# Editing a nanobody against a Bacteroides fragilis RNA polymerase alpha C-terminal domain protein

The target is a Bacteroides fragilis protein containing a DNA-directed RNA polymerase subunit alpha C-terminal domain. The binder is a 121-residue nanobody (VHH). All structures and binding outcomes here are computed predictions, and none comes from an assay.

Target sequence: MTLEQADEDIPWLTVKLLSLNLLTELNLETRIKNCLRTLGIITVEDLLRYIKRGGGMRCLSGSRNFGAKSCKTLILELEKIGVMDSDGDSQLFKYIE

Starting nanobody: QVQLVESGGGLVQAGGSLRLSCTASGYGFRIISMAWYRQAPGKERELVAAILVLDIIDYADSVKGRFTISRDNTKNTVSLQMDSLKPEDTAVYYCNAIVLDLRTNRFESFWGQGTQVTVSS

In silico complex, binder last:
Amino acid sequence: MTLEQADEDIPWLTVKLLSLNLLTELNLETRIKNCLRTLGIITVEDLLRYIKRGGGMRCLSGSRNFGAKSCKTLILELEKIGVMDSDGDSQLFKYIE
Amino acid sequence: QVQLVESGGGLVQAGGSLRLSCTASGYGFRIISMAWYRQAPGKERELVAAILVLDIIDYADSVKGRFTISRDNTKNTVSLQMDSLKPEDTAVYYCNAIVLDLRTNRFESFWGQGTQVTVSS
Repeated sequence: MTLEQADEDIPWLTVKLLSLNLLTELNLETRIKNCLRTLGIITVEDLLRYIKRGGGMRCLSGSRNFGAKSCKTLILELEKIGVMDSDGDSQLFKYIE
Repeated sequence: QVQLVESGGGLVQAGGSLRLSCTASGYGFRIISMAWYRQAPGKERELVAAILVLDIIDYADSVKGRFTISRDNTKNTVSLQMDSLKPEDTAVYYCNAIVLDLRTNRFESFWGQGTQVTVSS
């Protein structure tokens, strides 16, 4: 068997990850879910678009009730599934307009 | 840095069953998905079944209801239970893992060497 290239693009994985429902699929506190819902953020794609348009992850931590602890929790859950790194960056951003 | 070892292939009569197993070993990665692909002679490699983070499962239409993918996270092992096998299931079956490399924070894809499944009529 001939070995395949390690960096093959996998569009089905990208589609699946971007379409994940943050409110139902992640283990987030109800308070965090409610904040995301208020911002109109339901899917991973919604979140990444919001962050990209807002100039970075810090746009989510603008209120005391969604401050540093809530932001860190969200990043940790997204990191577990490969969506985001510990600095709040994502290789999926290249698919976001 | 990641090695995949498949087992469980072989020869079986139509209507029979086989269970494939694949174990990932190595350091410095987090598994994002594990999948089984197959390739029959003269055909392109095709996805058979995949299991992603959060236990999201996807099957090819041709195997739905007959094949079941499962995983054991304590052993980094994915299995494919293949029931009601047909001659058209004859192929080399490859395990694939897409991992997050914890050093680079990039996705990397790794493939096993393949295991032959042959279904006789």

Numbering is sequential along each chain, with no antibody scheme. The target's site includes a helical stretch from D9 to L17, helical residues E79 to I81, Q91 and L92, and loop residues L20, E25, G82, V83 and D85 to D87. It combines exposed hydrophobic side chains with several charges.

Each mutant is built on the best design so far, called the template. All edits are in the binder, and they carry forward only when a mutant becomes the new template.

## A50P and N105T

With A50P and N105T, the binder's predicted hold on the target loosens. In the template, CDR2's A50 rests against target W12, while CDR3's N105 only grazes target D85 and Q91. The mutant has no reliable docked structure. Proline removes a backbone NH and could distort the strand, but the two edits can't be separated.

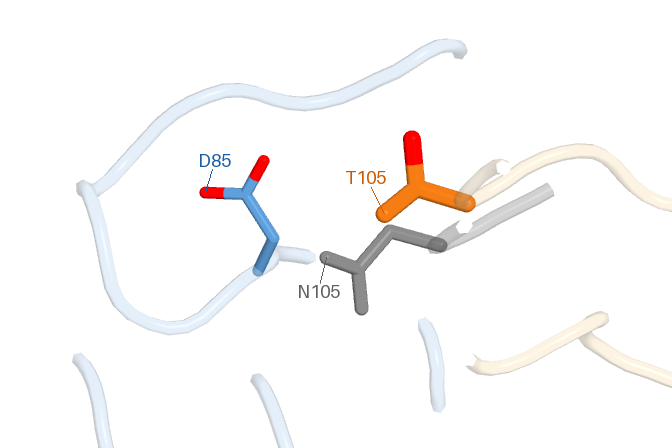
N105T near target D85, with the old side chain gray, the new one orange and target residues blue. Throughout, dashed lines are the polar contacts of just the one model drawn; the text follows the consensus of the predictions, so the two can differ.

## L52M, L54F and I98L

On this prediction, L52M, L54F and I98L would make binding weaker. Binder L52 originally sits against target W12, L13 and K16, L54 against target E25 and I81, and CDR3's I98 against target I10 and L13. No dependable pose emerges. All three replacements are hydrophobic, which suggests that shape matters too.

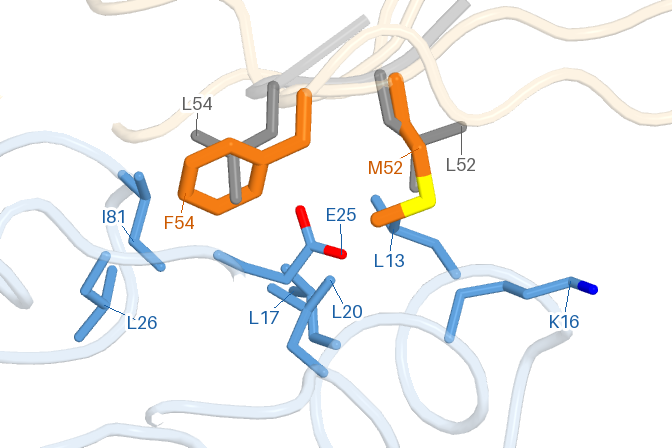
L52M and L54F among target L13, K16, L20, E25 and I81.

## I32W, L52F and V53L

The computed verdict on I32W, L52F and V53L is that they destabilize binding. CDR1's I32 meets target L13 in the template, L52 covers the same helix, and V53 touches target I81. Enlarging all three may overfill the interface, though the new contacts are too uncertain to confirm that.

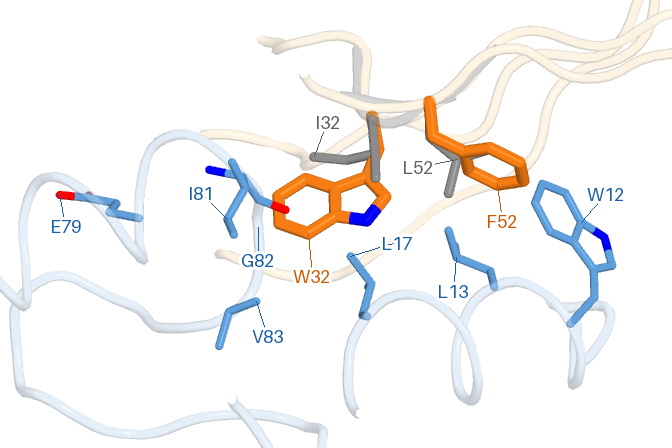
I32W and L52F overlaid on the template's pose, near target W12, L13, L17 and I81.

## L52M, L54D and F107P

Here's what L52M, L54D and F107P do to this binder: they lower predicted affinity. The model can't place the mutant reliably. Aspartate at 54 would bring a negative charge toward target E25, and proline removes the CDR3 ring that lies against target L13, L17 and Q91. Either could hurt, as could L52M.

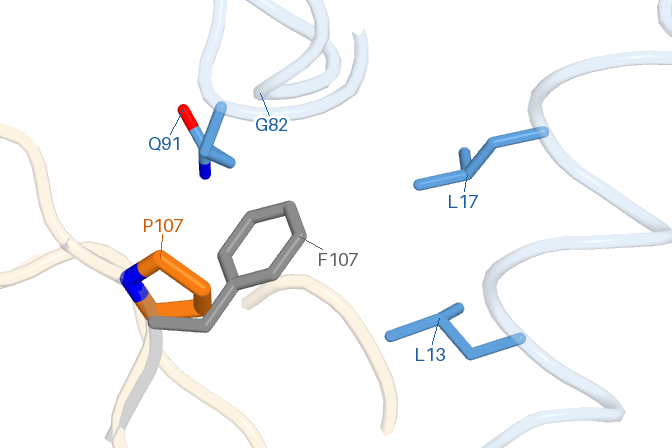
F107P laid onto the template's pose, beside target L13, L17, G82 and Q91.

## I32M

Once I32M is introduced, the nanobody is predicted to bind much more tightly. Isoleucine reaches only target L13, whereas methionine contacts L13, L17, I81 and G82. Its longer, unbranched side chain apparently bridges two parts of the hydrophobic surface.

The pose also shifts. Binder R30 gains a hydrogen bond to the target K80 backbone, framework L47 meets target W12, and binder N96 hydrogen-bonds to target D9, while V53 leaves target I81. This mutant becomes the template.

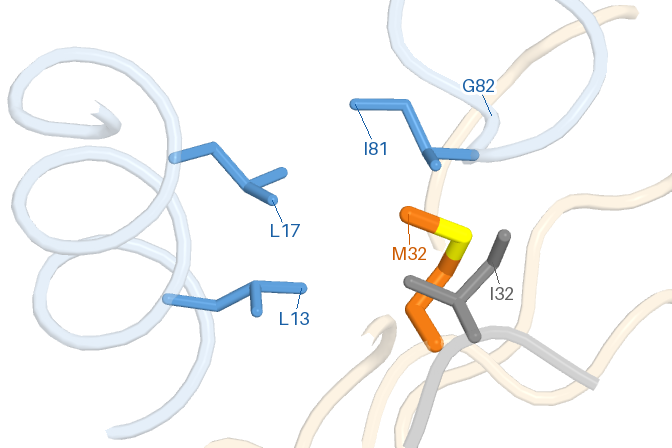
I32M with target L13, L17, I81 and G82.

## S33Y

With S33Y, the modelled grip loosens sharply. The CDR1 serine only brushes target L13, and tyrosine reaches target W12. Binder F107 also picks up target L92, but L47 loses W12, and both N96 and S109 lose their hydrogen bonds to target D9. The ring seems to make room for itself at the expense of more useful contacts.

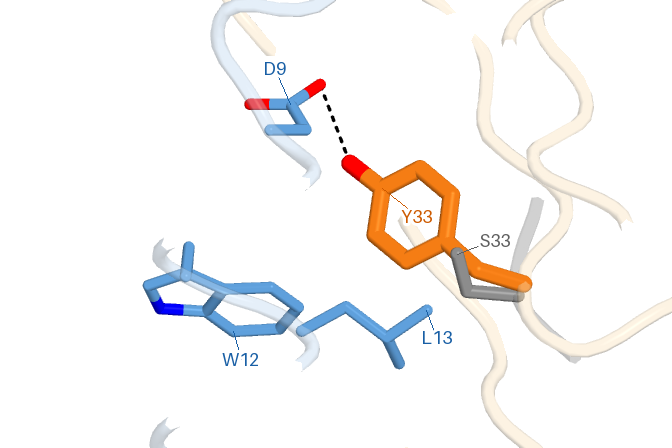
S33Y beside target D9, W12 and L13.

## L52D and S109M

On this prediction, L52D and S109M would make binding far weaker. No trustworthy pose results. Aspartate puts a charge where leucine covers target W12, L13 and K16. In CDR3, S109 touches target I10 and hydrogen-bonds to D9, a bond that methionine's side chain can't donate. Both are plausible costs.

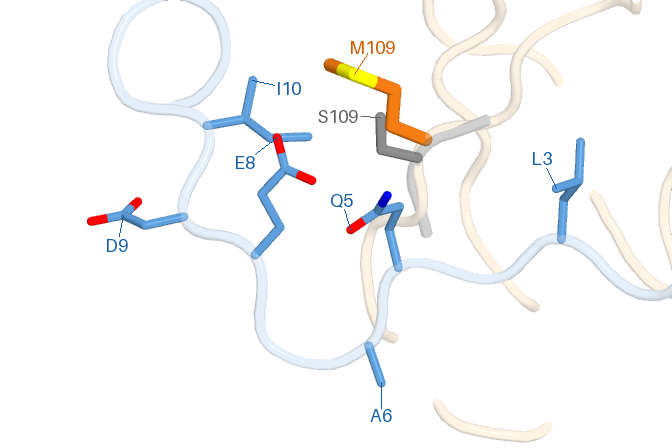
S109M near target E8, D9 and I10.

## D58E and F107Y

D58E and F107Y come out as stabilizing in the prediction. CDR2's longer E58 keeps the contact with target W12 and the salt bridge to K16, and now also lies along K16. Y107 retains target L17 and Q91, trades I10 and L13 for T14, and hydrogen-bonds to the G82 backbone, presumably through its new hydroxyl. Binder R30 loses its bond to target K80. Either edit could supply the gain, and both enter the template.

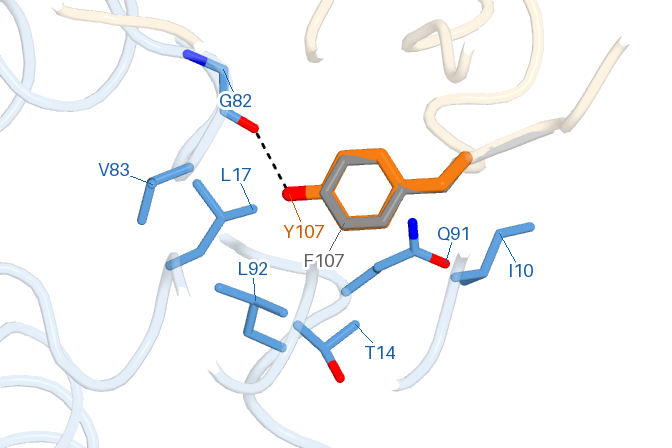
F107Y among target T14, L17, G82 and Q91.

## M32N and R106D

Here's what M32N and R106D do: they greatly lower predicted affinity. The mutant's placement is uncertain. Binder R106 hardly reaches target Q91, whereas M32 spans target L13, L17, I81 and G82. A short polar amide on that greasy patch is the likelier problem, although neither edit is tested alone.

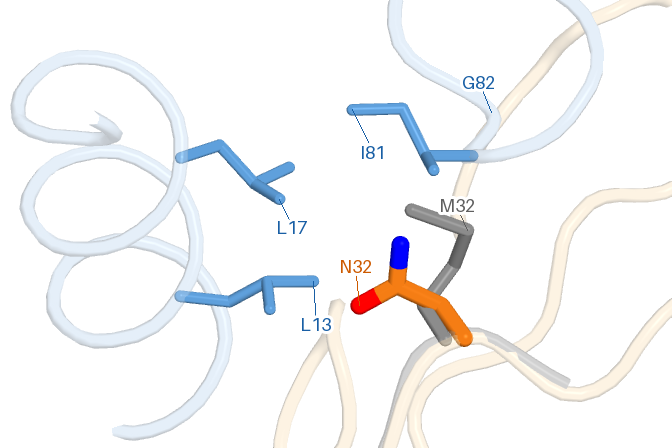
M32N superimposed on the template's pose, with target L13, L17, I81 and G82.

## R30M, N105R and R106E

Once R30M, N105R and R106E are in, the nanobody is a tighter binder in the model. CDR1's R30 gives up a hydrogen bond to the target E79 backbone, and methionine settles against target I81 and G82. Where N105 made only glancing contact, R105 lies against target D85, forms salt bridges with D85 and D87, and makes a backbone hydrogen bond with Q91. E106 also sits more fully against target Q91. The chemistry suits both the hydrophobic patch and the acidic loop, but the credit can't be divided. All three join the template.

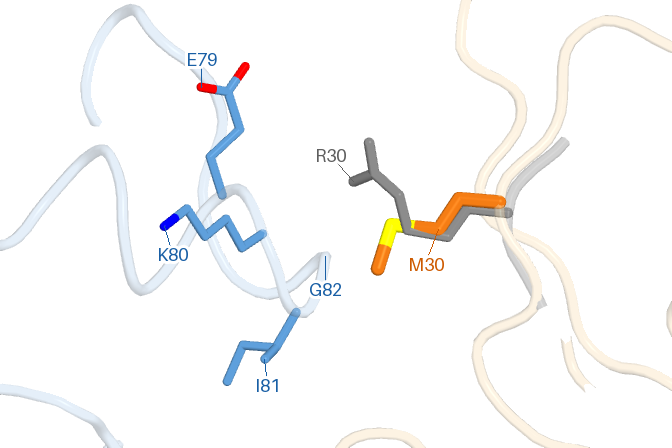
R30M next to target E79, K80, I81 and G82.

## R105K

With R105K, the predicted hold is essentially unchanged. Lysine only skims target D85 and Q91, losing both salt bridges and the backbone hydrogen bond. The contacts don't explain why this costs so little. Perhaps exposed salt bridges add little here, or a nearby positive charge is enough. The template keeps arginine.

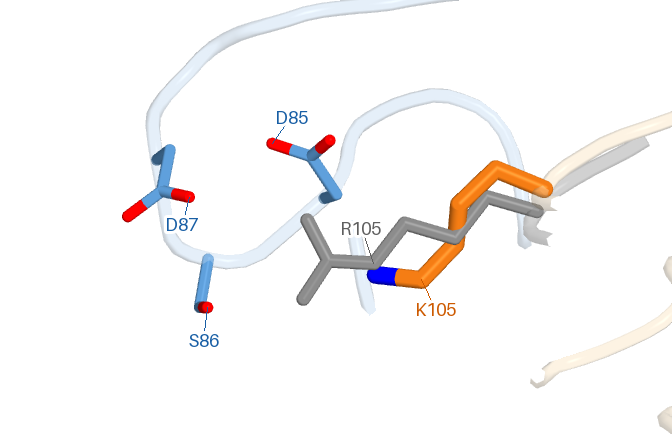
R105K by target D85, S86 and D87.

## A50G, L52Y and L54M

On this prediction, A50G, L52Y and L54M would weaken binding greatly. Without alanine's methyl group, G50 scarcely meets target W12. Y52 keeps target W12 and K16 but loses L13, and M54 keeps target I81 while exchanging L20 for E25. Each edit gives up a hydrophobic contact, which may together account for the drop.

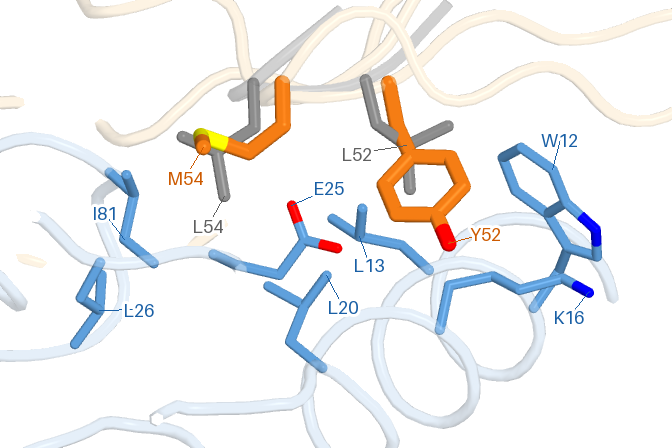
L52Y and L54M among target W12, L13, K16, L20, E25 and I81.

## S33M and Y107W

For S33M and Y107W, the computed verdict is destabilizing. M33 gains packing against target W12 and L13. W107 adds target L13 but loses the hydrogen bond to G82. Meanwhile binder M32 comes off target L13 and L17, and L100 comes off G82. The larger side chains appear to crowd out their neighbours.

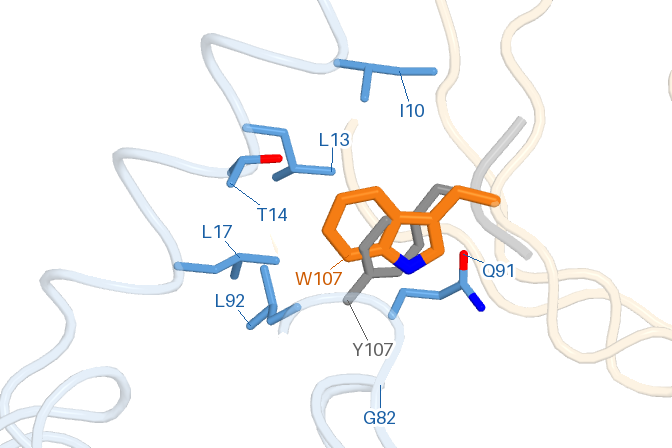
Y107W with target I10, L13, L17, G82, Q91 and L92.

## A50M, I98N and Y107W

Here's the effect of A50M, I98N and Y107W: predicted affinity falls steeply. There is no credible pose to inspect. Methionine adds bulk where alanine meets target W12, asparagine makes a polar residue of the isoleucine covering target D9, I10 and L13, and tryptophan lacks the hydroxyl that likely bonds to target G82. Any of these could contribute.

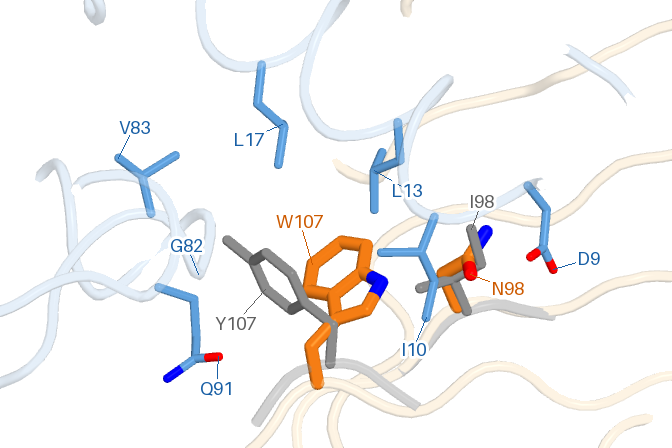
Y107W and I98N overlaid on the template's pose, near target D9, I10, L13, L17 and G82.

## I56K and L100N

Once I56K and L100N are introduced, the binder is predicted to be about as tight as before. CDR2's I56 just brushes target L20, while lysine lies against L20 and E25 and forms a salt bridge with E25. In CDR3, N100 swaps leucine's contact with target G82 for a hydrogen bond to Q91. Binder Y107 gains a backbone hydrogen bond with target Q91, and E106 loses its contact there. Gains and losses may cancel, and the template stays.

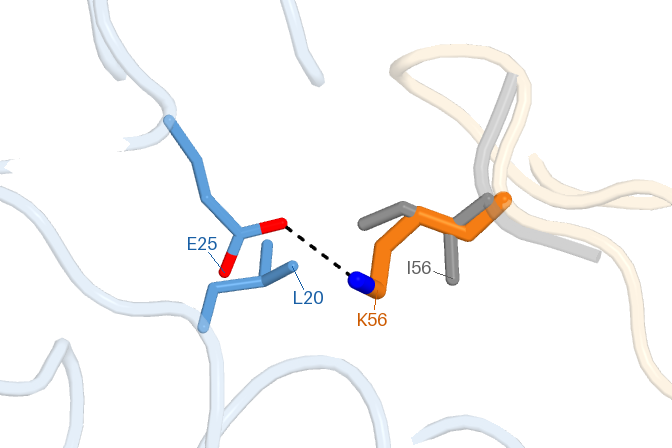
I56K beside target L20 and E25.

## L52I and S109D

With L52I and S109D, the computed hold loosens. I52 contacts the same target residues as leucine: W12, L13 and K16. D109 still touches target I10, but serine's hydrogen bond to target D9 gives way to two negative charges close together. Repulsion is the clearer suspect, though a subtler cost from isoleucine remains possible.

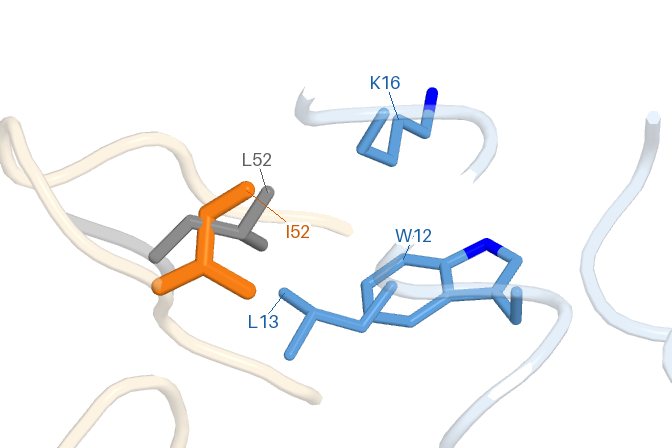
L52I against target W12, L13 and K16.

## L100W, R105D and Y107F

On this prediction, L100W, R105D and Y107F would make binding much weaker. W100 extends from target G82 to E79 and D85, and binder R45 gains target Q5. However, D105 replaces the salt bridges with a like charge near target D85, and E106 loses target Q91. F107 trades target L92 for L13 and T14 and drops the hydrogen bond to G82. Since lysine is tolerated at 105, charge reversal probably matters more than losing the bridges, but it isn't isolated here.

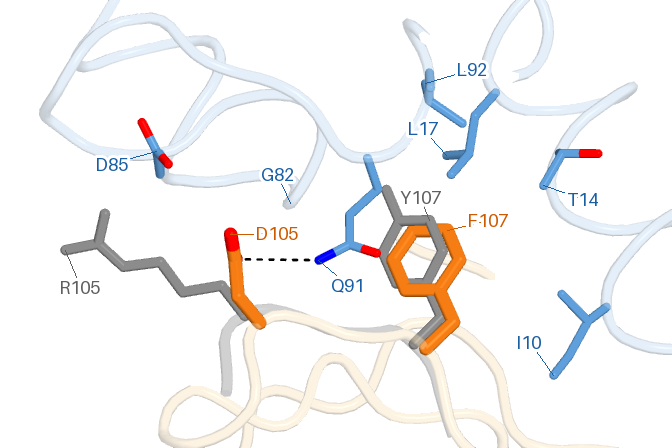
Y107F and R105D with target L17, G82, D85 and Q91.

## N96Q, I98W and R105Y

N96Q, I98W and R105Y are predicted to be strongly destabilizing. The mutant can't be docked with confidence. Glutamine lengthens the side chain that hydrogen-bonds to target D9, tryptophan may be too large against target I10 and L13, and tyrosine removes the positive charge facing target D85 and D87.

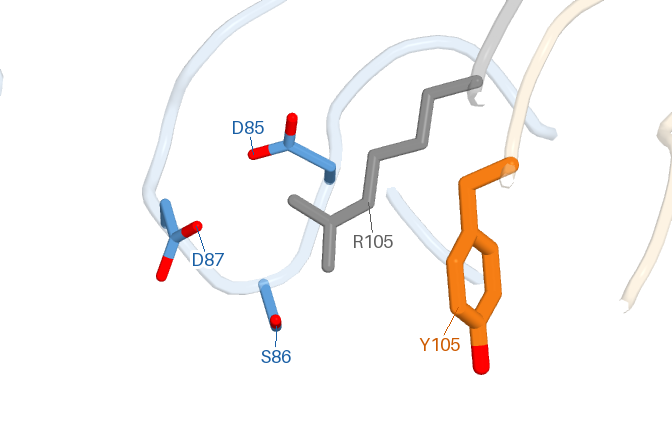
R105Y laid onto the template's pose, near target D85, S86 and D87.

## M32T, I56F and E106S

Here's what M32T, I56F and E106S do: they cut predicted affinity substantially. T32 reaches only target L13, giving up L17, I81 and G82. F56 gains packing on target L20 and E25, while S106 retreats to a faint contact with target Q91. Threonine's short reach resembles the original isoleucine's, which points to position 32 without proving it.

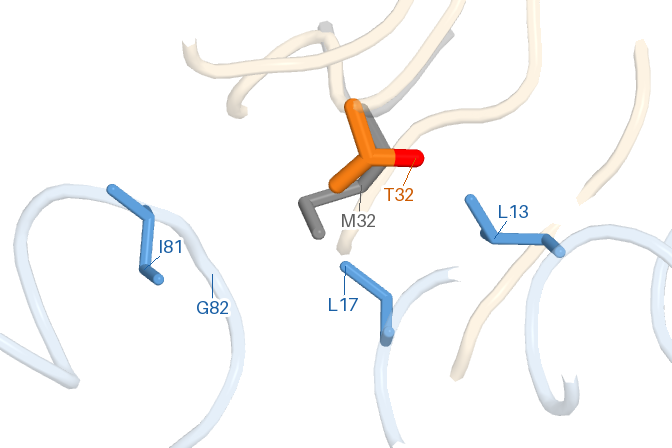
M32T with target L13, L17, I81 and G82.

## The resulting design

The best design carries R30M, I32M, D58E, N105R, R106E and F107Y. It is predicted to bind far better than the starting nanobody, with a confidently modelled interface.

Final sequence: QVQLVESGGGLVQAGGSLRLSCTASGYGFMIMSMAWYRQAPGKERELVAAILVLDIIEYADSVKGRFTISRDNTKNTVSLQMDSLKPEDTAVYYCNAIVLDLRTREYESFWGQGTQVTVSS

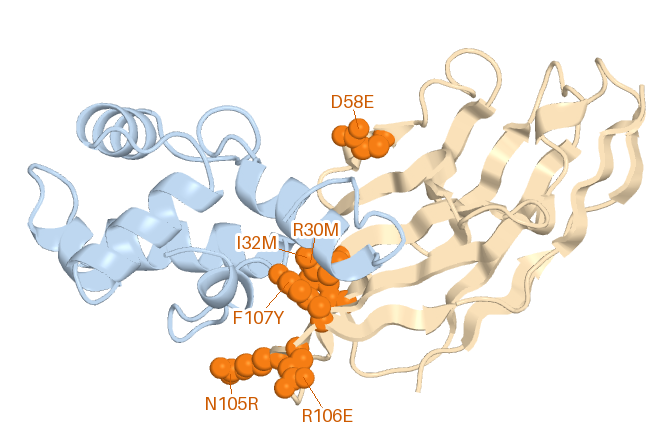
The final complex, with the target pale blue, the binder pale orange and side chains that differ from the start as orange spheres.

## What this target wants

The predictions favor well-fitted hydrophobic coverage of target I10, W12, L13, L17 and I81. The strongest evidence is for methionine at binder position 32, long and flexible enough to span L13 to I81. Around it, the favored design has M30 on target I81, small A50 on W12, and aliphatic L47, L52, V53, L54 and I98, with L100 against target G82. Serine at 33 appears to leave its neighbours room.

Around that core, the predictions favor matched polar groups: binder N96 and S109 bonding to target D9, E58 pairing with target K16, and Y107 combining ring packing with a hydrogen bond to the target G82 backbone. Arginine or lysine serves at 105, near target D85 and D87. Most of these preferences come from grouped edits, so they are less certain.

The predictions argue against bulk at 33, short or polar residues at 32, and acids facing target D9 or D85. Every mutant that replaces L52 or I98 also fares worse, though always alongside other edits. An added contact is a poor trade when it displaces the packing and hydrogen bonds already there.